# Side-chain swaps on a minibinder for a Vibrio DUF4402 protein

The starting design was a 94-residue minibinder that laid two helices against a DUF4402 domain-containing protein from Vibrio.

Target: MKMKSMKKLALISLAAIAPGVMAASDTFTSSIVVLEPVSISKTADLDFGSIFTDATTNVTVATTDAGAAAFTINGQTGSVVDVTVDSTALMADGSGNDIAVNSITVDNATPTLTGGTATVKIGGVADIASETTLVAGNYNGTVNITVAYQ

Starting binder: QQQKRKLSARERRELVRLVQQFQAIINGMRQQIINLKRSIKKLMQQMKKNKNQSQKKRKQQQQQLQQMRQQLQQQKRQVRQAEAQYQELAQQLQ

This is the structural model for those sequences.
């Protein structure tokens, strides 16, 4: 019961506490996506040209017309971006007169950045037919555009 | 704190979503202005066509036209205010 009994008890105690008897393990994945920043720059404004004060018909600029707005988009090669453009605008002369723009459209709202770049063209309709009196002057308005990765 | 910190990709997507929602509201307000301009033009054409007309009817149409013009100016002010708020929000995407 002297040294033999103490060694048996110590051995049993170590065996009873032995690590790994009841263990469970699994894994999980960590991940991150790193992209080139998206940027956009204007290369042309939307230009409806000139009209006379007796005009009664709308002016349409198609996305393929010379008056179309244009933007260059840069970002991650091969990624798709969403292009969001205002569907309407008001062009103001600064004297209380305005002309509405409607049907503002982009030629490709989901371009792929082939080679890290894409170009989009934007058209619209100047709503002349709704005006009762056209006042001569220069009319300007802002159309907002945003770009984001899908 | 004055420093503009860089947005994370998640924060940027959330801001784009908010900007797009604000764009939809402003586009709706602009469409109301377009519709009101059309209504004003239609009323003016009716008034021109009915020039013989009772005195009472002409006064009613003139009052309606004046109300619609006042409403148009109010809607234009509201759109300009919303556009200013939109521009502040959209600048965070810069």
């Amino acid at each position: 019961m002297k040294m033999k009994s103490m060694k048996k008890l110590a051995l049993i105690s170590l065996a009873a506490i032995a690590p790994g008897v009841m263990a469970a393990s699994d894994t999980f994945t960590s991940s991150i996506v790193v992209l080139e920043p998206v940027s956009i720059s204007k290369t042309a404004d939307l230009d409806f040209g000139s009209i006379f004060t007796d005009a009664t018909t709308n002016v349409t600029v198609a996305t393929t017309d010379a008056g179309a707005a244009a933007f260059t988009i840069n970002g991650q090669t091969g990624s798709v971006v969403d292009v969001t453009v205002d569907s309407t605008a008001l062009m103001a002369d600064g004297s209380g007169n305005d002309i509405a723009v409607n049907s503002i459209t982009v030629d490709n709202a989901t371009p792929t950045l082939t080679g890290g770049t894409a170009t989009v063209k934007i058209g619209g309709v100047a709503d002349i037919a709704s005006e009762t009196t056209l006042v001569a002057g220069n009319y300007n308005g802002t159309v907002n555009i945003t770009v984001a990765y899908q | 704190q004055q420093q503009k910190r860089k947005l994370s990709a998640r924060e940027r997507r959330e801001l784009v979503r908010l900007v797009q929602q604000f764009q939809a509201i402003i586009n709706g307000m602009r469409q109301q202005i377009i519709n009101l301009k059309r209504s004003i033009k239609k009323l003016m054409q009716q008034m021109k066509k009915n020039k013989n007309q009772s005195q009472k009817k002409r006064k009613q149409q003139q009052q309606q036209l004046q109300q619609m013009r006042q409403q148009l100016q109010q809607q234009k002010r509201q759109v300009r205010q919303a556009e200013a708020q939109y521009q502040e929000l959209a600048q965070q995407l810069q």

Helix 1 made most of the contacts, running from the target's Thr84, past its Asp86–Thr88 loop, to Glu131 and Thr132. Helix 2 reached target Asp98 and Asn144. Every structure and outcome here is a model's prediction, not a laboratory measurement.

## N27P and R30E

Binder Asn27 hydrogen-bonded to target Ser87 and Thr88, while Arg30 formed a salt bridge with target Asp86. With proline and glutamate there, predicted binding was weaker. Those Asn27 bonds and the bridge disappeared, and proline may also have strained the helix.

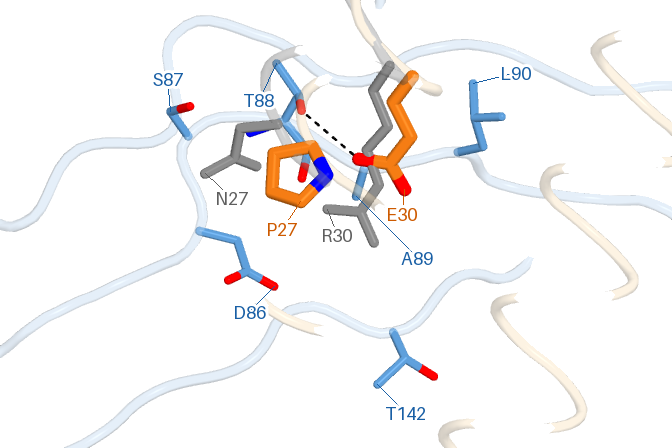
R30E and N27P near Asp86–Leu90, with old side chains gray, new ones orange and target residues blue. Only one of the repeated predictions is pictured each time, with dashes for its possible hydrogen bonds; only those that persist from model to model count as bonds in the text.

## V79L and L93I

Binder Val79 grazed target Leu90, and Leu93 grazed Thr146. This variant was predicted to bind worse. Leu79 packed against Leu90, but Arg30 stopped doing so and Asn27 lost a bond to target Thr88, so the larger side chain perhaps disturbed its neighbors.

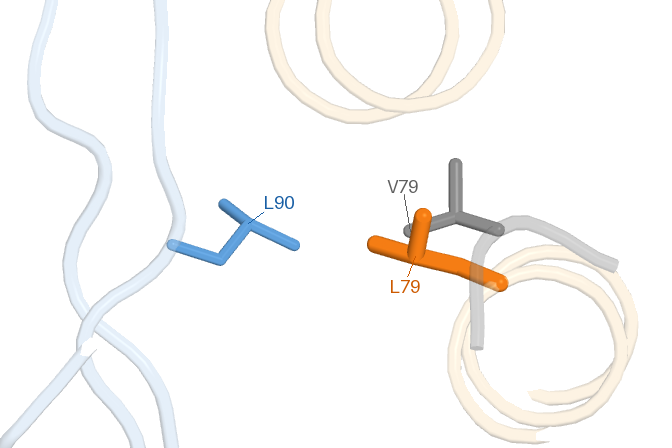
V79L beside target Leu90.

## N27E and Y86L

These swaps replaced Asn27, at the target loop, and binder Tyr86, which rested on target Asn144. Predicted binding was essentially unchanged. Leu86 hardly reached Asn144, but Glu27 kept the loop hydrogen bonds, which may have offset its nearness to the target's negative Asp86.

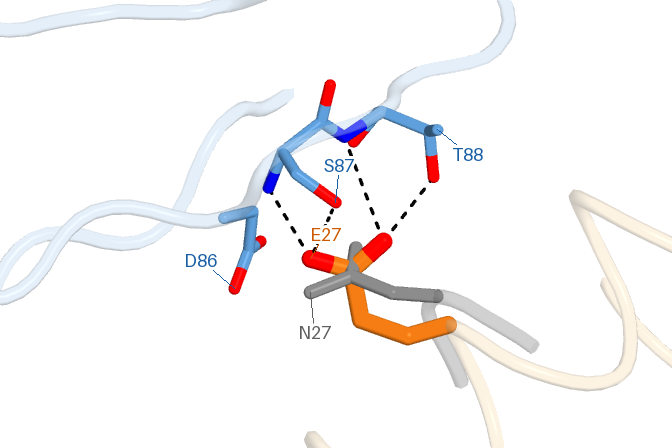
N27E beside target Asp86, Ser87 and Thr88.

## R30E, I33E and L93E

Binder Arg30 and Ile33 both packed on target Leu90, while Leu93 brushed Thr146. With three glutamates, binding was far less likely, by the model, and no reliable pose emerged. Negative charge plausibly suited neither greasy Leu90 nor the target's nearby aspartates.

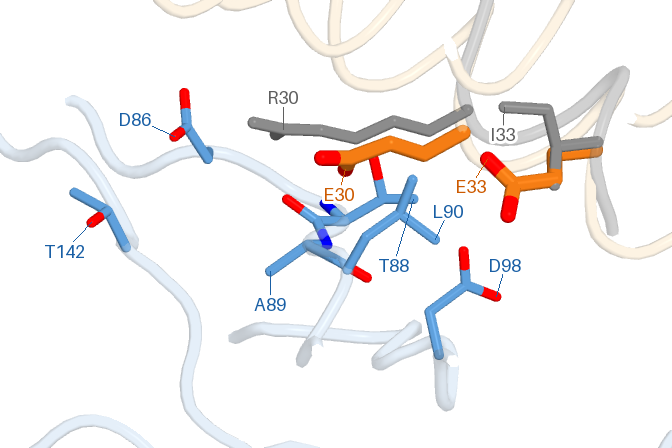
R30E and I33E overlaid on the lead's pose, near target Asp86, Leu90 and Asp98.

## R12V, Q31S and I34L

Binder Arg12 and Gln31 touched the target only lightly, whereas Ile34 packed on target Ala100. Predicted binding was much weaker, with no dependable placement. Isoleucine's shape may have mattered, though these swaps could not be separated.

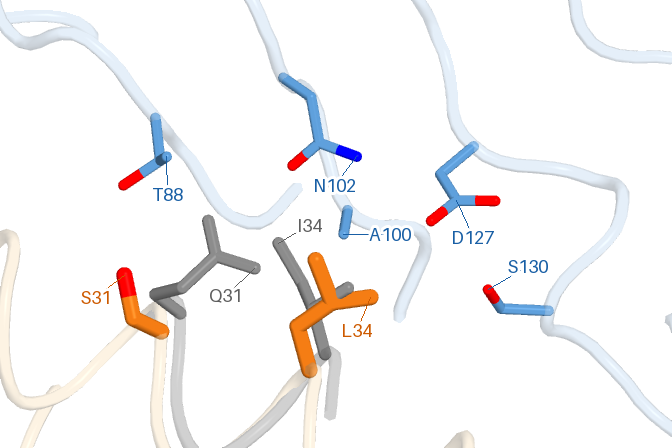
I34L and Q31S near target Thr88 and Ala100.

## V16I, Q20M and R30E

Binder Val16 skimmed target Ala148, Gln20 hydrogen-bonded to Thr84, and Arg30 paired with Asp86. The swaps were expected to hurt. Met20 packed on Thr84 and Glu30 still lay against the target, so the missing salt bridge was a likely cause.

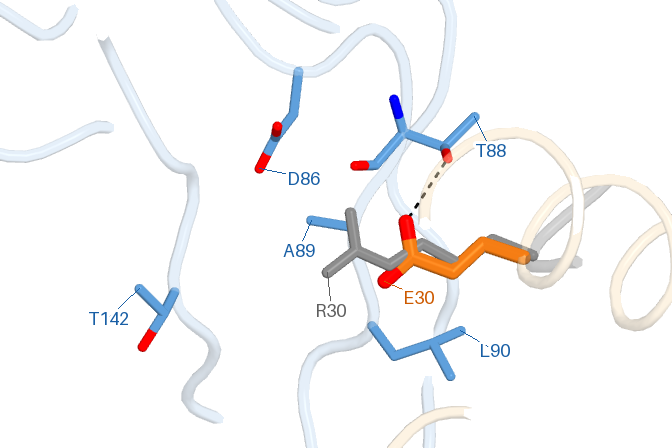
R30E near target Asp86 and Thr88–Leu90.

## K37Y, K41N and Y86N

Binder Lys37 bridged target Asp98 and Glu131, Lys41 bonded to the backbone of Ala129 and Glu131, and Tyr86 lay on Asn144. The variant was predicted to bind far worse and could not be confidently placed. Removing two positive charges from an acidic patch probably contributed.

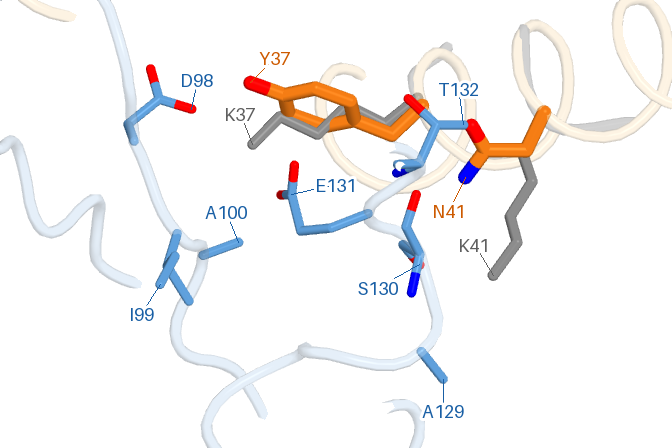
K37Y and K41N overlaid on the lead's pose, near target Asp98 and Glu131.

## Q31I, K37R and Y86P

Here the swaps fell on Gln31, at the edge of target Thr88, the salt-bridging Lys37, and Tyr86. Predicted binding became much weaker, leaving the pose uncertain. Arginine kept the charge, but its bulk, or a proline within helix 2, could have spoiled the fit.

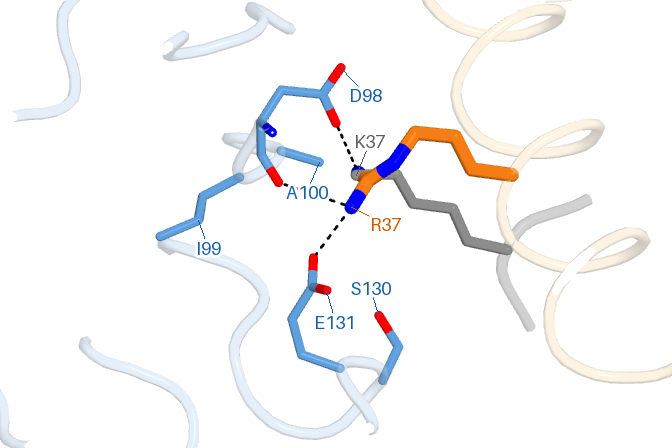
K37R near target Asp98 and Glu131.

## N27L, K41R and Y86I

Binder Asn27 and Lys41 both hydrogen-bonded to target backbone, and Tyr86 covered Asn144. By the model, this variant was far less likely to bind, and it found no convincing pose. Leucine's side chain cannot make asparagine's hydrogen bonds, one possible explanation.

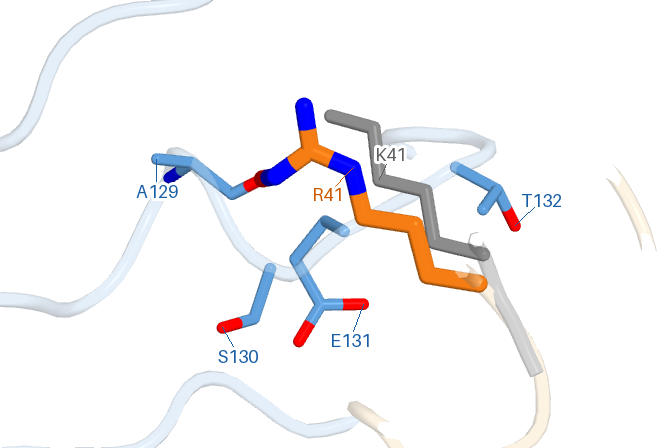
K41R beside target Ala129–Thr132.

## R38L and K41R

Binder Arg38 hydrogen-bonded to target Ser130, next to the backbone held by Lys41. The pair was expected to hurt badly, and the pose was unresolved. K41R had now featured in two large setbacks, suggesting that charge alone might not suffice there.

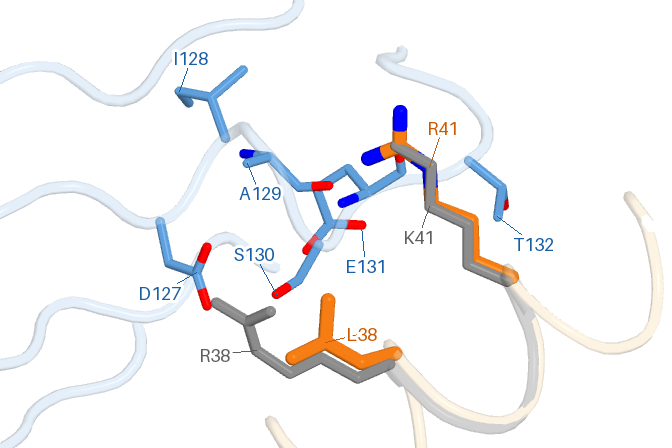
K41R and R38L overlaid on the lead's pose, beside target Asp127–Thr132.

## Q20L, N27D and R80Y

Binder Gln20 bonded to target Thr84, Asn27 held the loop, and Arg80 had no lasting contact. Predicted binding was stronger, and this variant became the current lead.

Leu20 packed on target Thr84 and Thr146, whose methyl groups suit a nonpolar partner. Asp27 kept the loop bonds and added a backbone bond to Thr88, despite the like charge of target Asp86. Tyr80 made only glancing contacts, while binder Gln23 gained bonds to Thr84 and Thr146. A closer fit along helix 1 seemed likely, though no swap could take sole credit.

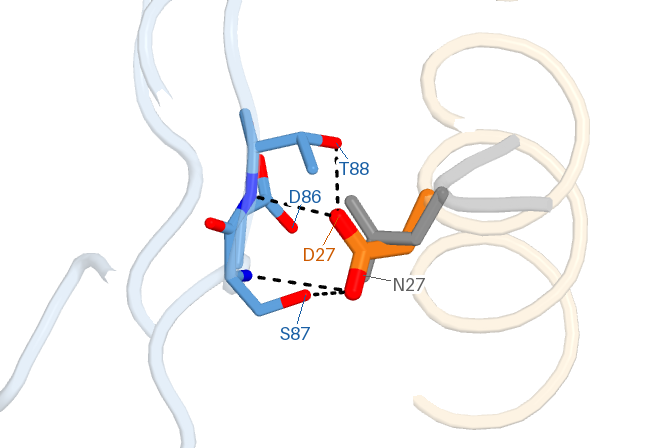
N27D beside target Asp86, Ser87 and Thr88.

## R30E and Y80N

In the current lead, Arg30 paired with target Asp86 and bonded to the backbone of Thr88 and Thr142, while Tyr80 brushed Leu90. This variant was predicted to bind much worse. Those Arg30 bonds vanished and Asn80 lost touch. Glu30, binder Asp27 and target Asp86 probably crowded too much negative charge together.

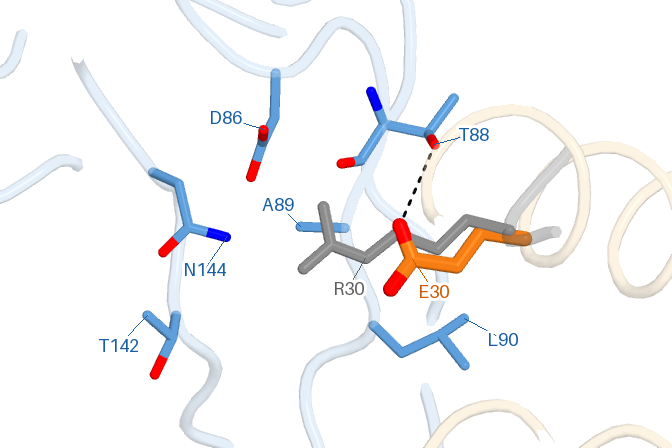
R30E near target Asp86, Thr88 and Thr142.

## E83Q and Y86F

Binder Glu83 had no stable partner, and Tyr86 packed on target Asn144. The variant was predicted to bind better and took over as the current lead. Gln83 hydrogen-bonded to Asn144, although binder Gln87 no longer did, and Phe86 kept the packing. A neutral amide may have suited Asn144, and the tyrosine hydroxyl appeared dispensable.

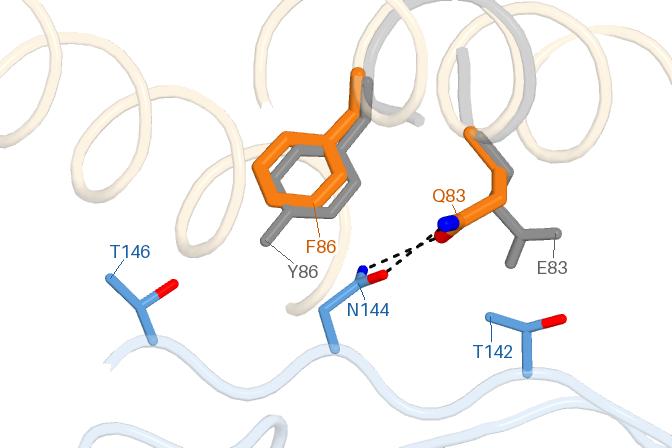
Y86F and E83Q near target Thr142, Asn144 and Thr146.

## D27L and Q73H

Binder Asp27 made hydrogen bonds to target Ser87 and Thr88, while Gln73 grazed Gly96. Predicted binding was far weaker. His73 made no steady contact, and Leu27 packed on the loop without bonding to it. Those bonds were apparently worth more than relief from charge repulsion.

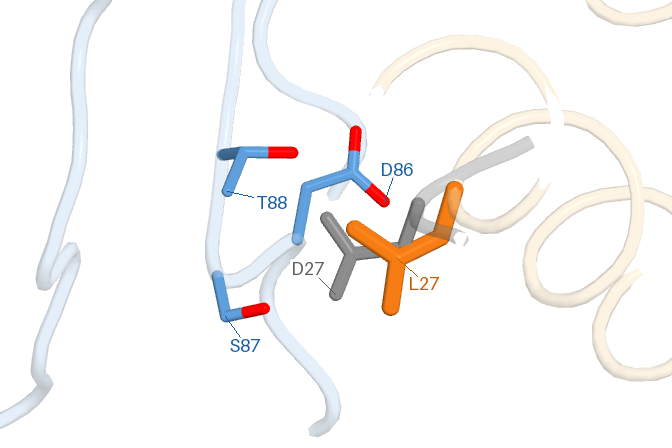
D27L beside target Asp86, Ser87 and Thr88.

## I34L and Q83R

Binder Ile34 sat on target Thr88 and Ala100, and Gln83 bonded to Asn144. Binding became much less likely, by the model, with no trustworthy pose. This second setback involving I34L hinted at a preference for isoleucine, though arginine might equally have disrupted the Asn144 contact.

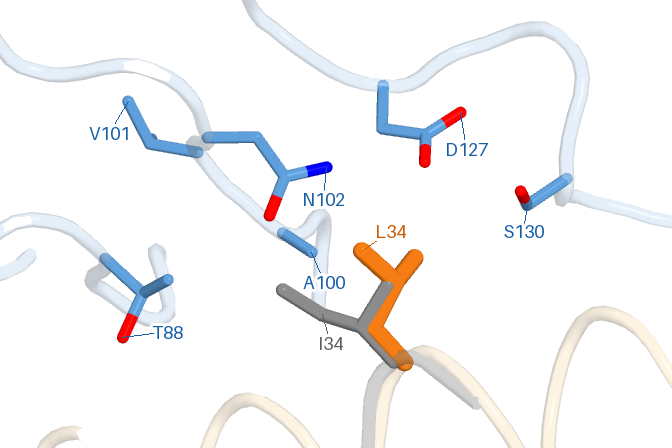
I34L near target Thr88 and Ala100.

## D27E and R38Y

Asp27 anchored the current lead to the target loop, while Arg38 now only skimmed Ser130. The swaps were expected to hurt greatly. Glu27 bonded to Ser87 but not Thr88, Tyr38 lost contact, and Lys41 released the backbone of target Glu131. Glutamate had been tolerated earlier, so its extra length may have mattered only in this setting, or Tyr38 shared the blame.

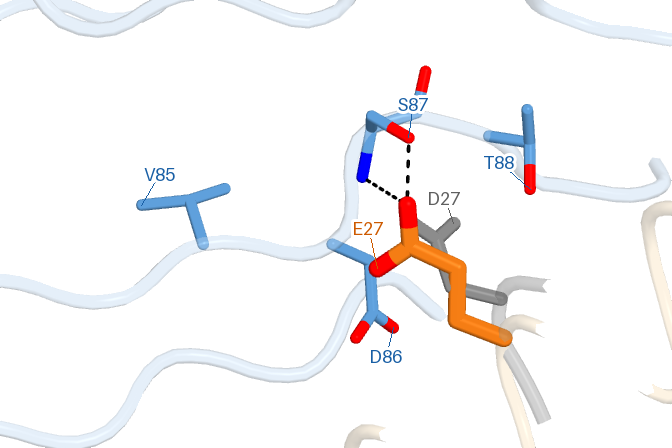
D27E beside target Val85–Thr88.

## L20V and R38M

Binder Leu20 spanned target Thr84 and Thr146, and Arg38 lay at the fringe of Ser130. This variant was predicted to bind worse. Met38 stayed marginal, while Val20 packed only on Thr84, probably too short to cover both threonines.

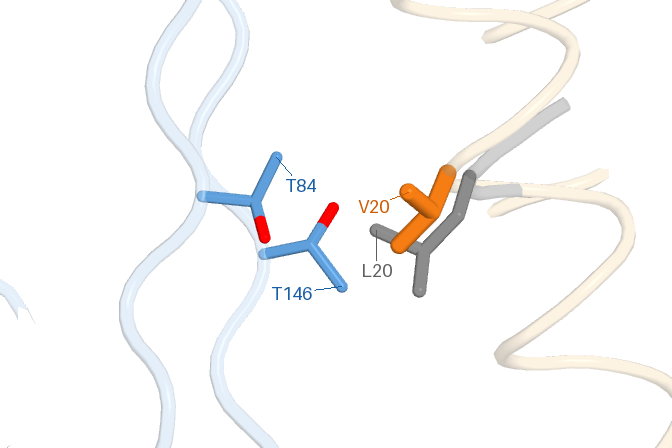
L20V near target Thr84 and Thr146.

## R13A and R30I

Binder Arg13 had no regular contact, whereas Arg30 paired with target Asp86 and packed along Thr88–Leu90. Predicted binding was weaker. Ile30 preserved the packing but lost the salt bridge and the Thr88 backbone bond, suggesting that arginine's charged tip mattered.

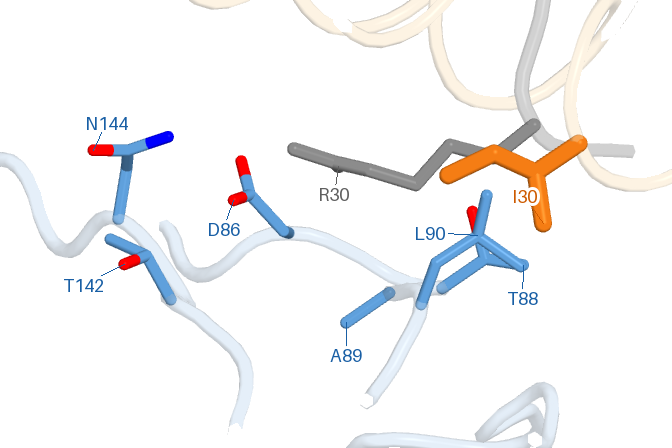
R30I near target Asp86 and Thr88–Leu90.

## What the predictions favor

The best design carried Q20L, N27D, R80Y, E83Q and Y86F. It had a confidently modelled interface and was predicted to bind far better than the start.

Final binder: QQQKRKLSARERRELVRLVLQFQAIIDGMRQQIINLKRSIKKLMQQMKKNKNQSQKKRKQQQQQLQQMRQQLQQQKRQVYQAQAQFQELAQQLQ

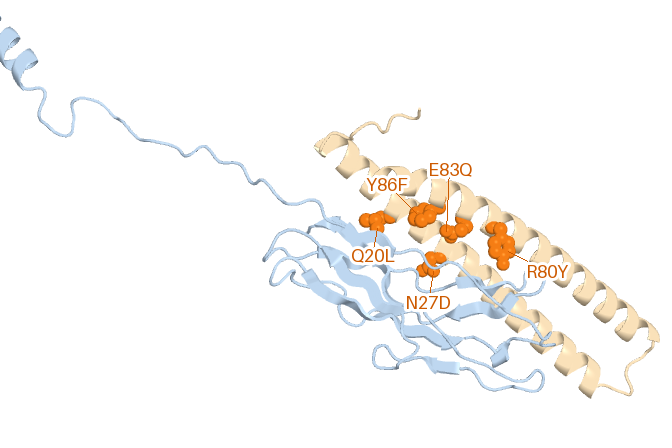
The final complex, with the target pale blue, the binder pale orange and side chains that differ from the start as orange spheres.

The predictions favored a polar grip on the target's Asp86–Thr88 loop: aspartate at binder position 27 for hydrogen bonds, arginine at 30 for the salt bridge, and Gln23 bonding alongside. Nonpolar packing flanked it, with Leu20 across the target's two threonines, Ile33 on Leu90 and Ile34 on Ala100.

Farther along, binder Lys37 and Lys76 met the acidic patch of target Asp98 and Glu131, and Lys41 held the neighboring backbone. Target Asn144 was well served by an amide at binder position 83 and an aromatic ring at 86.

The predictions argued against leucine or proline at binder position 27, removing Arg30, shortening Leu20, and replacing Ile34, Lys37, Arg38 or Lys41, even conservatively. Because swaps always came in groups, each of these preferences remained an inference.